# Designing a nanobody against an NTF2 family protein

The target is a nuclear transport factor 2 (NTF2) family protein from Acidobacteriota, or one domain of it.

Target sequence: MIRWPALAACVVLSAAPPAAVPPEAVVQKQVEAYNAHDLNAFAACYAPDIEFRTMAGAVNPEKGLAALKKGYGELFKAYPTLRVKILKRITQGAFVIDQEQAEGMGPKPITVTAIYEVSEGKIVRVWFIEG

Starting nanobody: QVQLQESGGGLVQAGGSLRLSCAASGGTSRIRAMGWFRQAPGKEREFVAASSWTSDSTYYADSVRGRFTISRDNAKNTVYLEMNSLKPEDTAVYYCAASKVGFLYLSNEEGYDFWGQGTQVTVSS

In silico complex, binder last:
């Protein structure tokens, strides 16, 4: 009496679409990349046509990953101890709202509120509240 | 080191105009943005306007938007603040400031590494 173990079927799973990455997880990943000063990991969280805006109105913000890398690359190079801490976070639908505290540019911390719009696992727009 | 020299302050009547200049010298290749702040007697210094060379963007405080214009002349390493429709509440010492970065934090004093001595603007009724 020959007993074969049940073959574990090697099911070739059809690639289901990846589960949608929650907007908060995308924004948290860019916070971690920011604090590591990892420009490539940071940029990877953003859509190719990323736009940066102010709440007072758009003032010809440059857009796209090249502009993002230039701006944040300058920032990380100029301030090697720069770090951001999230003081408060609100999530609603595709939006994440972070009150951020930046330290390492001068003797006092800077507080900025950022509104992130996430689409298809990438940040597509950011609004900054100055002030 | 980077040095900033403001000029163009003075006394002007309400409704009038004034143009401030800020000439930068010494290590200007490190400058990525320049801006203007002001301090009225007894008040905190506040943001007025900034110009970024990194993003080619300009930024204005709400209180001056539509009345003030920041511009620059890269050949002269100089930025300008055109102030129109001046009001008595615009009376302040105006400070030029420069930053090693041209992105983020430009409306905050802590984002600026170099400062001028200031020029007085007085707007009379």
């Amino acid at each position: 009496m020959i007993r074969w173990p049940a073959l574990a079927a090697c099911v070739v799973l059809s690639a289901a679409p990846p589960a949608a990455v929650p907007p908060e997880a995308v924004v948290q990943k860019q916070v971690e990349a920011y604090n590591a000063h990892d420009l490539n990991a940071f940029a990877a969280c953003y859509a190719p046509d990323i736009e940066f805006r102010t709440m007072a109105g758009a003032v010809n913000p440059e857009k796209g990953l090249a502009a993002l890398k230039k701006g944040y690359g300058e920032l990380f190079k100029a301030y090697p101890t720069l770090r951001v801490k999230i003081l408060k976070r609100i999530t609603q639908g595709a939006f994440v709202i972070d009150q951020e505290q930046a330290e390492g540019m001068g003797p006092k911390p800077i507080t900025v509120t950022a509104i992130y719009e996430v689409s298809e696992g990438k940040i597509v727009r950011v609004w900054f509240i100055e002030g | 080191q980077v040095q900033l020299q403001e000029s163009g302050g003075g006394l002007v009547q309400a409704g009038g105009s004034l143009r401030l200049s800020c000439a930068a010298s010494g290590g200007t290749s490190r400058i990525r943005a320049m801006g203007w702040f002001r301090q009225a007697p007894g008040k905190e210094r506040e943001f007025v306007a900034a110009s970024s060379w990194t993003s080619d963007s300009t930024y204005y405080a709400d209180s001056v938007r539509g009345r003030f214009t920041i511009s620059r002349d890269n050949a002269k390493n100089t930025v300008y603040l055109e102030m129109n429709s001046l009001k008595p509440e615009d009376t302040a010492v105006y400070y030029c400031a420069a930053s090693k970065v041209g992105f983020l934090y430009l409306s905050n004093e802590e984002g600026y590494d170099f400062w001028g001595q200031g020029t007085q603007v007085t707007v009379s009724s």

The target's site includes a helical stretch (A67 to A78), strand residues such as F52, I110 and V112, and loop residues such as E62, Y79 and E130. All structures and binding changes here are computed, not measured. Numbering runs sequentially along each chain. Every mutation is in the binder, and each mutant is compared with the parent sequence, the best design so far.

## 1. G102S and F103W

True or false: these CDR3 mutations would boost predicted affinity?

True, predicted affinity goes up. G102 only grazes target E74, whereas serine hydrogen-bonds to it through side chain and backbone. W103 keeps phenylalanine's packing on target F52 and G71, trades Y72 for N60, E62 and A67, and hydrogen-bonds to A67's backbone. The pose shifts, and either mutation could explain the gain. Both enter the parent sequence.

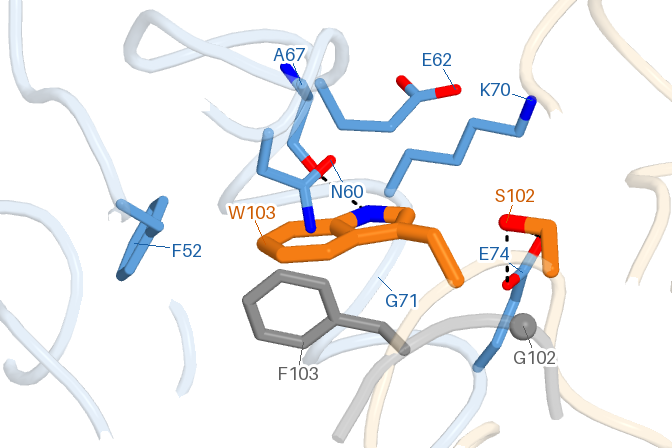
F103W and G102S near target F52, A67 and E74, with old side chains gray, new ones orange and target residues blue. The close-ups each come from a single predicted structure, whose polar contacts are dashed; the text counts only contacts that most of the models share.

## 2. Y59V and L104M

Would this mutant outcompete the parent sequence?

No, it is predicted to lose. In CDR2, the short valine gives up tyrosine's hold on target N60 and P61. In CDR3, M104 keeps target Y72 but exchanges G71 and L75 for F128. Either loss may matter.

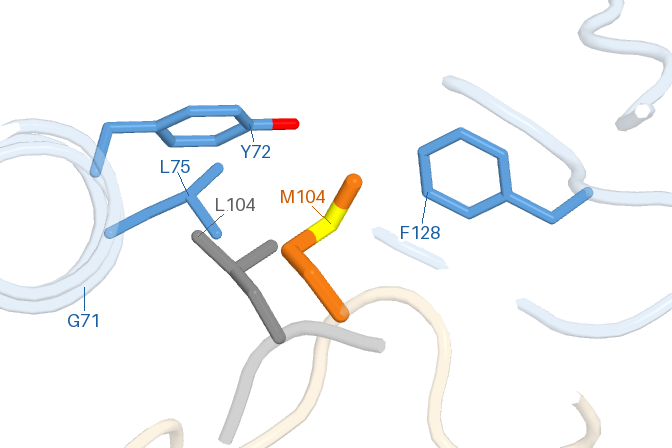
L104M with target G71, Y72, L75 and F128.

## 3. L104E and Y105I

Is this CDR3 pair predicted to be affinity-enhancing, affinity-reducing or neutral?

Strongly affinity-reducing, the model predicts. Y105 hydrogen-bonds to target Y34 and lies against L75, M105 and I110; isoleucine meets only target V112. E104 hydrogen-bonds to target Y72, but a charge in such nonpolar surroundings is probably costly.

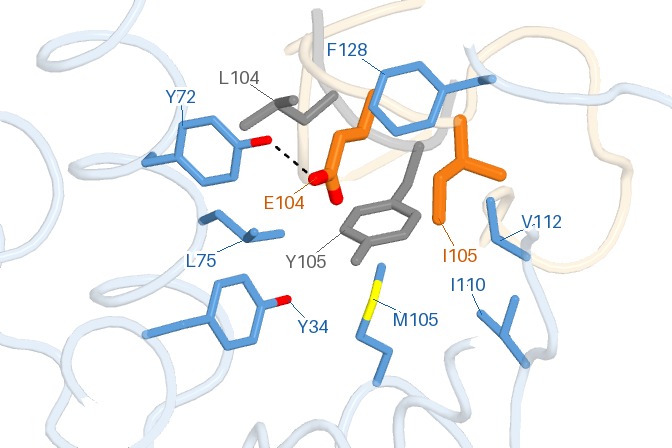
Y105I and L104E with target Y34, Y72, L75 and V112.

## 4. R32L, Y59F and W103L

True or false: these mutations, one per CDR, would raise predicted affinity?

False; predicted affinity falls sharply. No reliable pose emerges, so the new contacts are unknown. The mutant lacks the positive charge beside target E74, the hydroxyl near N60 and the indole against F52 and A67, any of which might matter.

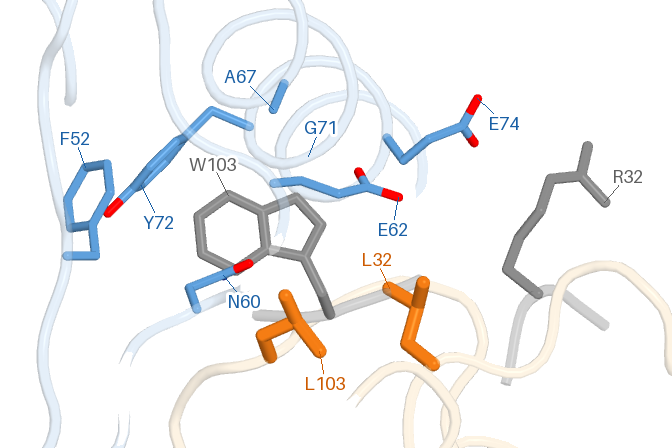
W103L and R32L with target F52, A67 and E74.

## 5. S102N and E110S

Would this CDR3 mutant beat the parent sequence for the target?

No, it is expected to lose badly. N102 forfeits serine's hydrogen bonds to target E74, perhaps because the longer amide fits poorly. S110 hydrogen-bonds to the backbone of target K108 but loses glutamate's packing along G106, P107 and K108.

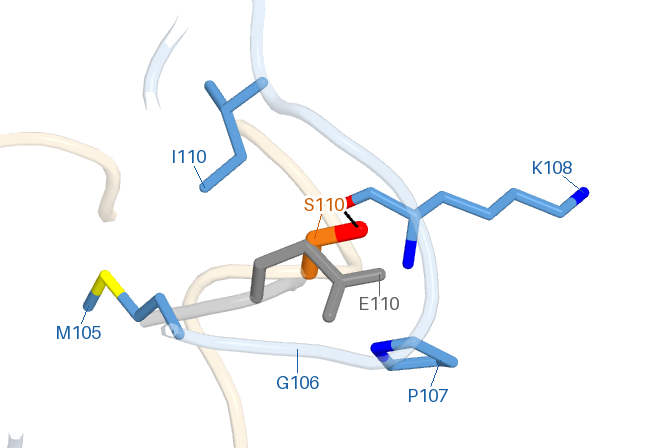
E110S with target G106, P107, K108 and I110.

## 6. R32E and E110V

Do these mutations enhance predicted affinity, reduce it or leave it level?

They greatly reduce predicted affinity. Binder position 32, in CDR1, still touches target E74, but now with a like charge that probably repels. V110 keeps target I110 and swaps G106, P107 and K108 for M105, which may add to the cost.

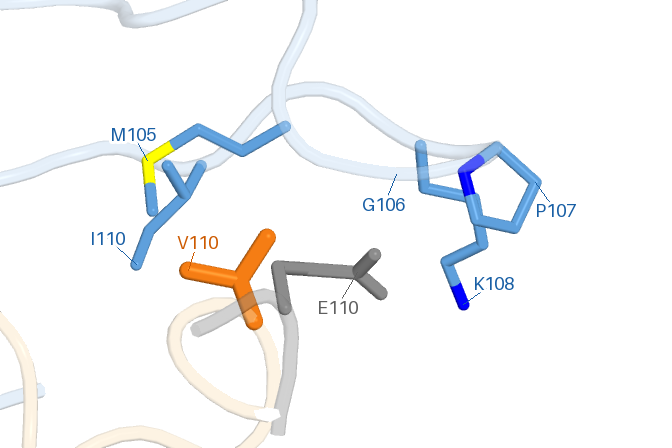
E110V with target M105, P107, K108 and I110.

## 7. R32K and S102G

True or false: this pair would strengthen predicted binding?

False; predicted binding weakens. K32 rests against target E74 as arginine does. G102 keeps the backbone hydrogen bond to that glutamate but has no hydroxyl to offer it, the likelier cause, although the mutations are not tested separately.

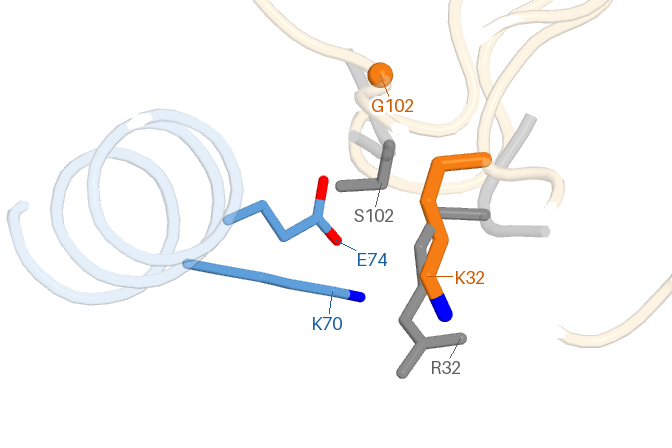
S102G and R32K with target K70 and E74.

## 8. S55H, Y59Q and L104W

Would this mutant outcompete the parent sequence?

No, it is predicted to lose heavily. In CDR2, H55 preserves serine's hydrogen bond to target E62, but Q59 loses tyrosine's to N60. W104 leaves target G71 and L75 for F52 and F128. The pose shifts, possibly to accommodate that bulk, and binder Y105 loses its hydrogen bond to target Y34.

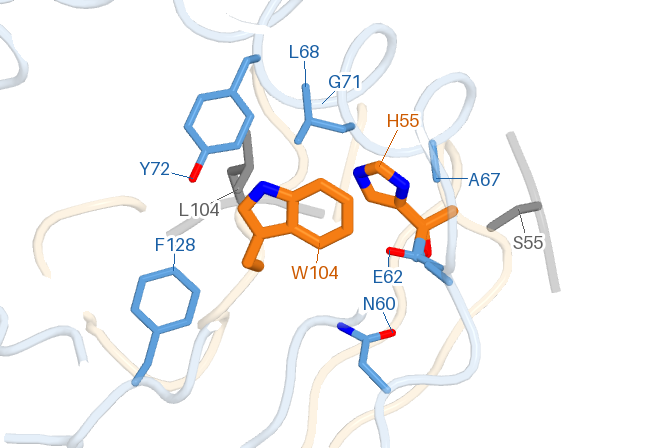
L104W and S55H with target E62, G71, Y72 and F128.

## 9. V101L and S102G

Does the model class this CDR3 pair as affinity-enhancing, affinity-reducing or neutral?

It is modelled as strongly affinity-reducing. Valine touches target E74 and L75, while leucine keeps only L75. In a shifted pose, G102 and R32 also disengage from target E74, so losing hold of this helix plausibly explains the drop.

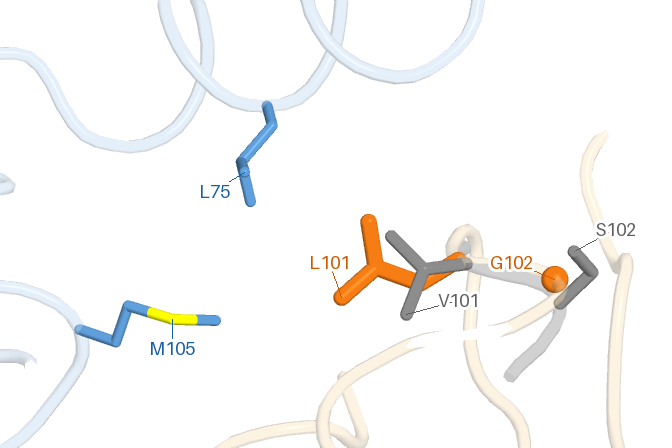
V101L and S102G with target L75 and M105, the old binder laid onto the new pose.

## 10. V101I and N108Y

True or false: these larger CDR3 side chains would boost predicted affinity?

False; predicted affinity goes down. I101 adds target Y79 to valine's contacts. Y108 extends beyond asparagine's partner, target I110, to V112, E130 and the backbones of T111 and G131. Binder L104 slips off target G71, but otherwise the contacts do not explain the decline.

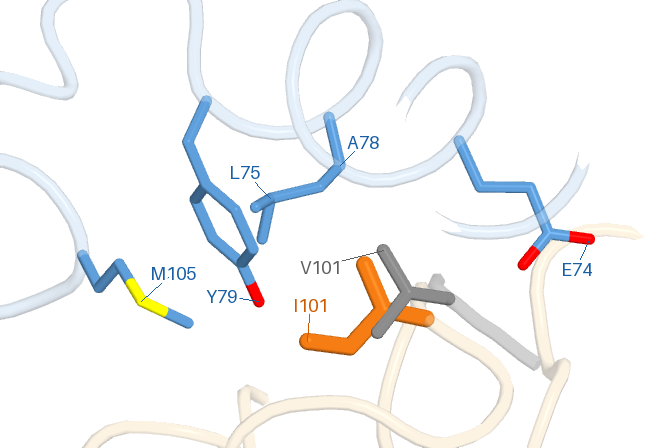
V101I with target E74, L75 and Y79.

## 11. L104S and N108R

Would this mutant win the target from the parent sequence?

No, it is predicted to fall far behind. S104 retains target L75 but loses G71 and Y72, suggesting that serine is too small or polar here. R108 gains a hydrogen bond to the backbone of target T111 without rescuing the mutant.

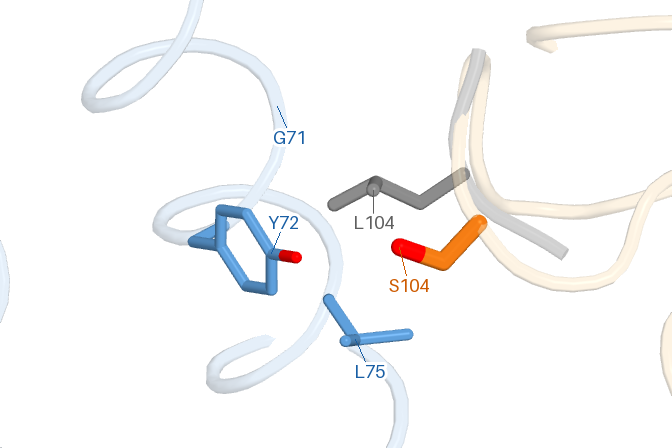
L104S with target G71, Y72 and L75.

## 12. L104D and E110W

Is this pair expected to be affinity-enhancing, affinity-reducing or neutral?

Strongly affinity-reducing, by prediction. Without a trustworthy pose, only chemistry offers clues. D104 puts a charge where leucine meets target Y72 and L75, and W110 replaces an acid beside target K108 with a bulky ring.

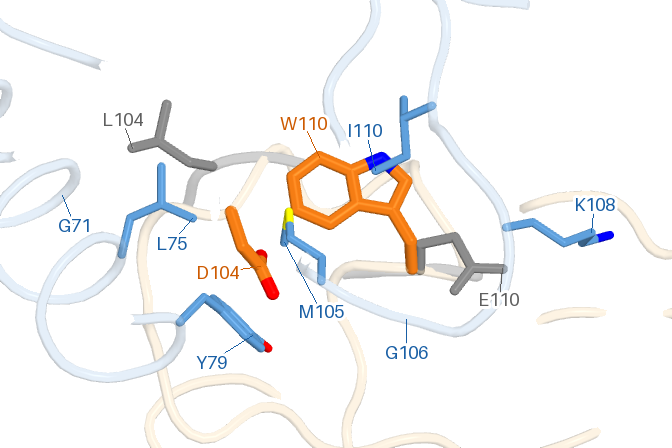
E110W and L104D with target G71, L75, K108 and I110, the mutant laid onto the earlier design's pose.

## 13. W53R and S107K

True or false: these basic residues would boost predicted affinity?

True, predicted affinity rises, though the contacts do not explain why. Neither side chain at CDR2 position 53 steadily touches the target. In CDR3, K107 loses serine's hydrogen bond to target E130 and only brushes target T54 and E130. Longer-range attraction to the site's acids is one possibility. Both mutations join the parent sequence.

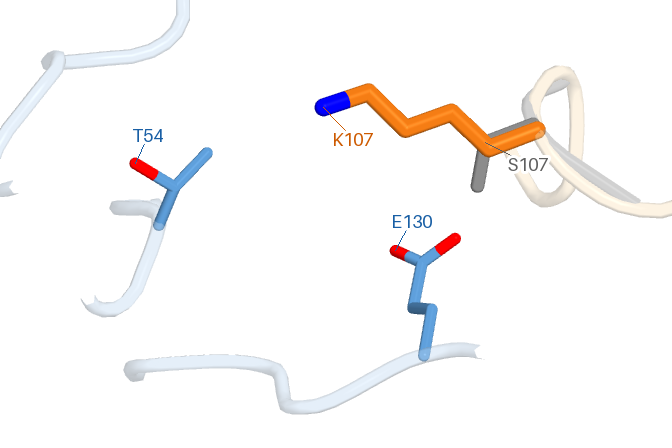
S107K with target T54 and E130.

## 14. L104F and E110K

Would this mutant outcompete the parent sequence?

No, it is predicted to lose by a wide margin. F104 keeps target Y72 but loses G71 and L75. K110 gains a hydrogen bond to the backbone of target P109, yet reverses the charge beside target K108, probably unfavorably.

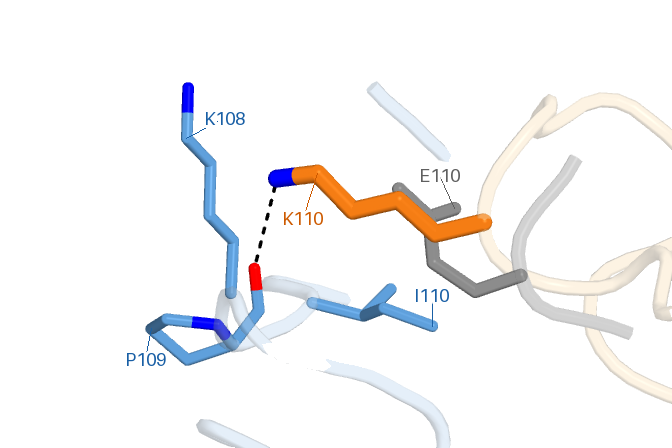
E110K with target K108, P109 and I110.

## 15. R32K, L104V and N108Y

Is this combination predicted to be affinity-enhancing, affinity-reducing or neutral?

Affinity-enhancing, the model predicts. V104 loses target L75 but holds G71 and Y72, and Y108 adds target V112 to I110. K32 loosens from target E74, while K107 gains a salt bridge to target E130. R32K and N108Y each appear in an earlier losing mutant, so context may matter, and no single mutation can take the credit. All three enter the parent sequence.

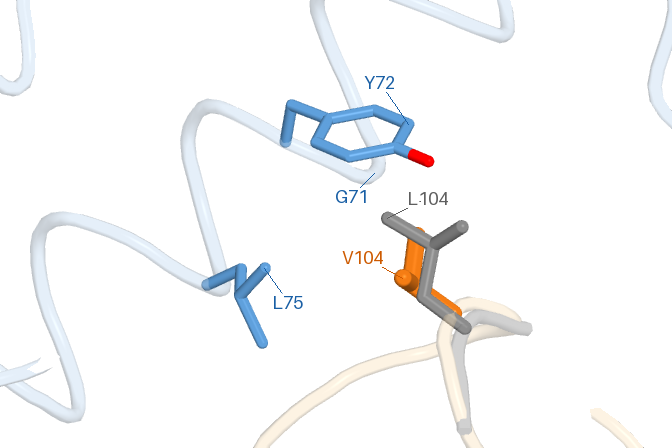
L104V with target G71, Y72 and L75.

## 16. K32R and D113K

True or false: this pair would raise predicted affinity?

False; predicted affinity stays about level. R32 turns a glancing contact with target E74 into a salt bridge. In CDR3, K113 still lies against target Y79 but hydrogen-bonds to A78's backbone instead. The effects may cancel or both be small, and the parent sequence stands.

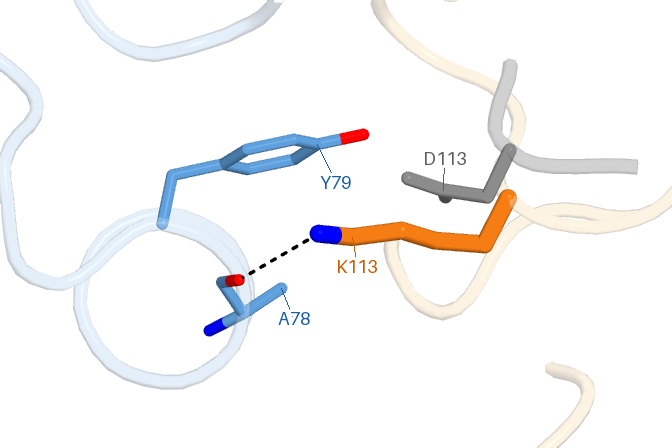
D113K with target A78 and Y79.

## 17. T54A and S55I

Would this CDR2 mutant outcompete the parent sequence?

No, it is expected to lose. Binder T54 hydrogen-bonds to target K70, and S55 to target E62. Their nonpolar replacements merely touch those partners, probably a poorer match for charged side chains.

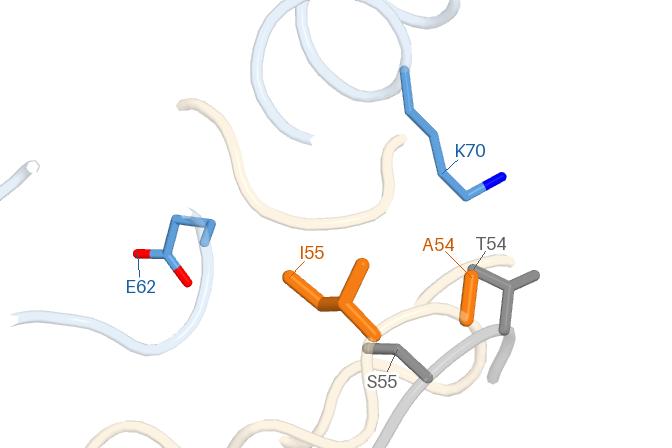
S55I and T54A with target E62 and K70.

## What this target wants

The best design is mutant 15, predicted to bind far better than the start. It carries R32K, W53R, G102S, F103W, L104V, S107K and N108Y.

Final sequence: QVQLQESGGGLVQAGGSLRLSCAASGGTSRIKAMGWFRQAPGKEREFVAASSRTSDSTYYADSVRGRFTISRDNAKNTVYLEMNSLKPEDTAVYYCAASKVSWVYLKYEEGYDFWGQGTQVTVSS

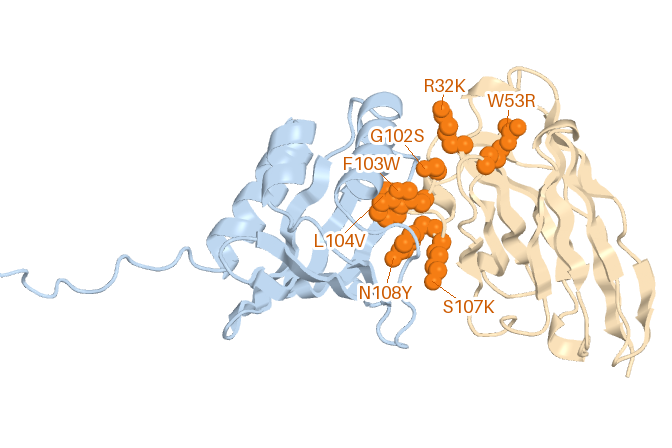
The final complex, with the target pale blue, the binder pale orange and side chains that differ from the start as orange spheres.

The predictions favor an interface carried by CDR3, though grouped mutations make each preference an inference. Along the target's helix, they favor compact V101, a small hydroxyl at 102 for target E74, tryptophan at 103 against target F52 and A67, and valine or leucine at 104 against target G71 and Y72. Tyrosine at 105 reaches target Y34, and another at 108 can cover target I110 and V112.

Around this core, the predictions favor polar complements: lysine at binder 107 for target E130, glutamate at binder 110 for target K108, and hydroxyls at binder 54, 55 and 59 for target K70, E62 and N60. They disfavor binders with an acid at 32, a larger residue at 101, or an acidic, polar or aromatic residue at 104. Extra contacts alone do not ensure better predicted binding, especially when binder position 104 leaves target G71.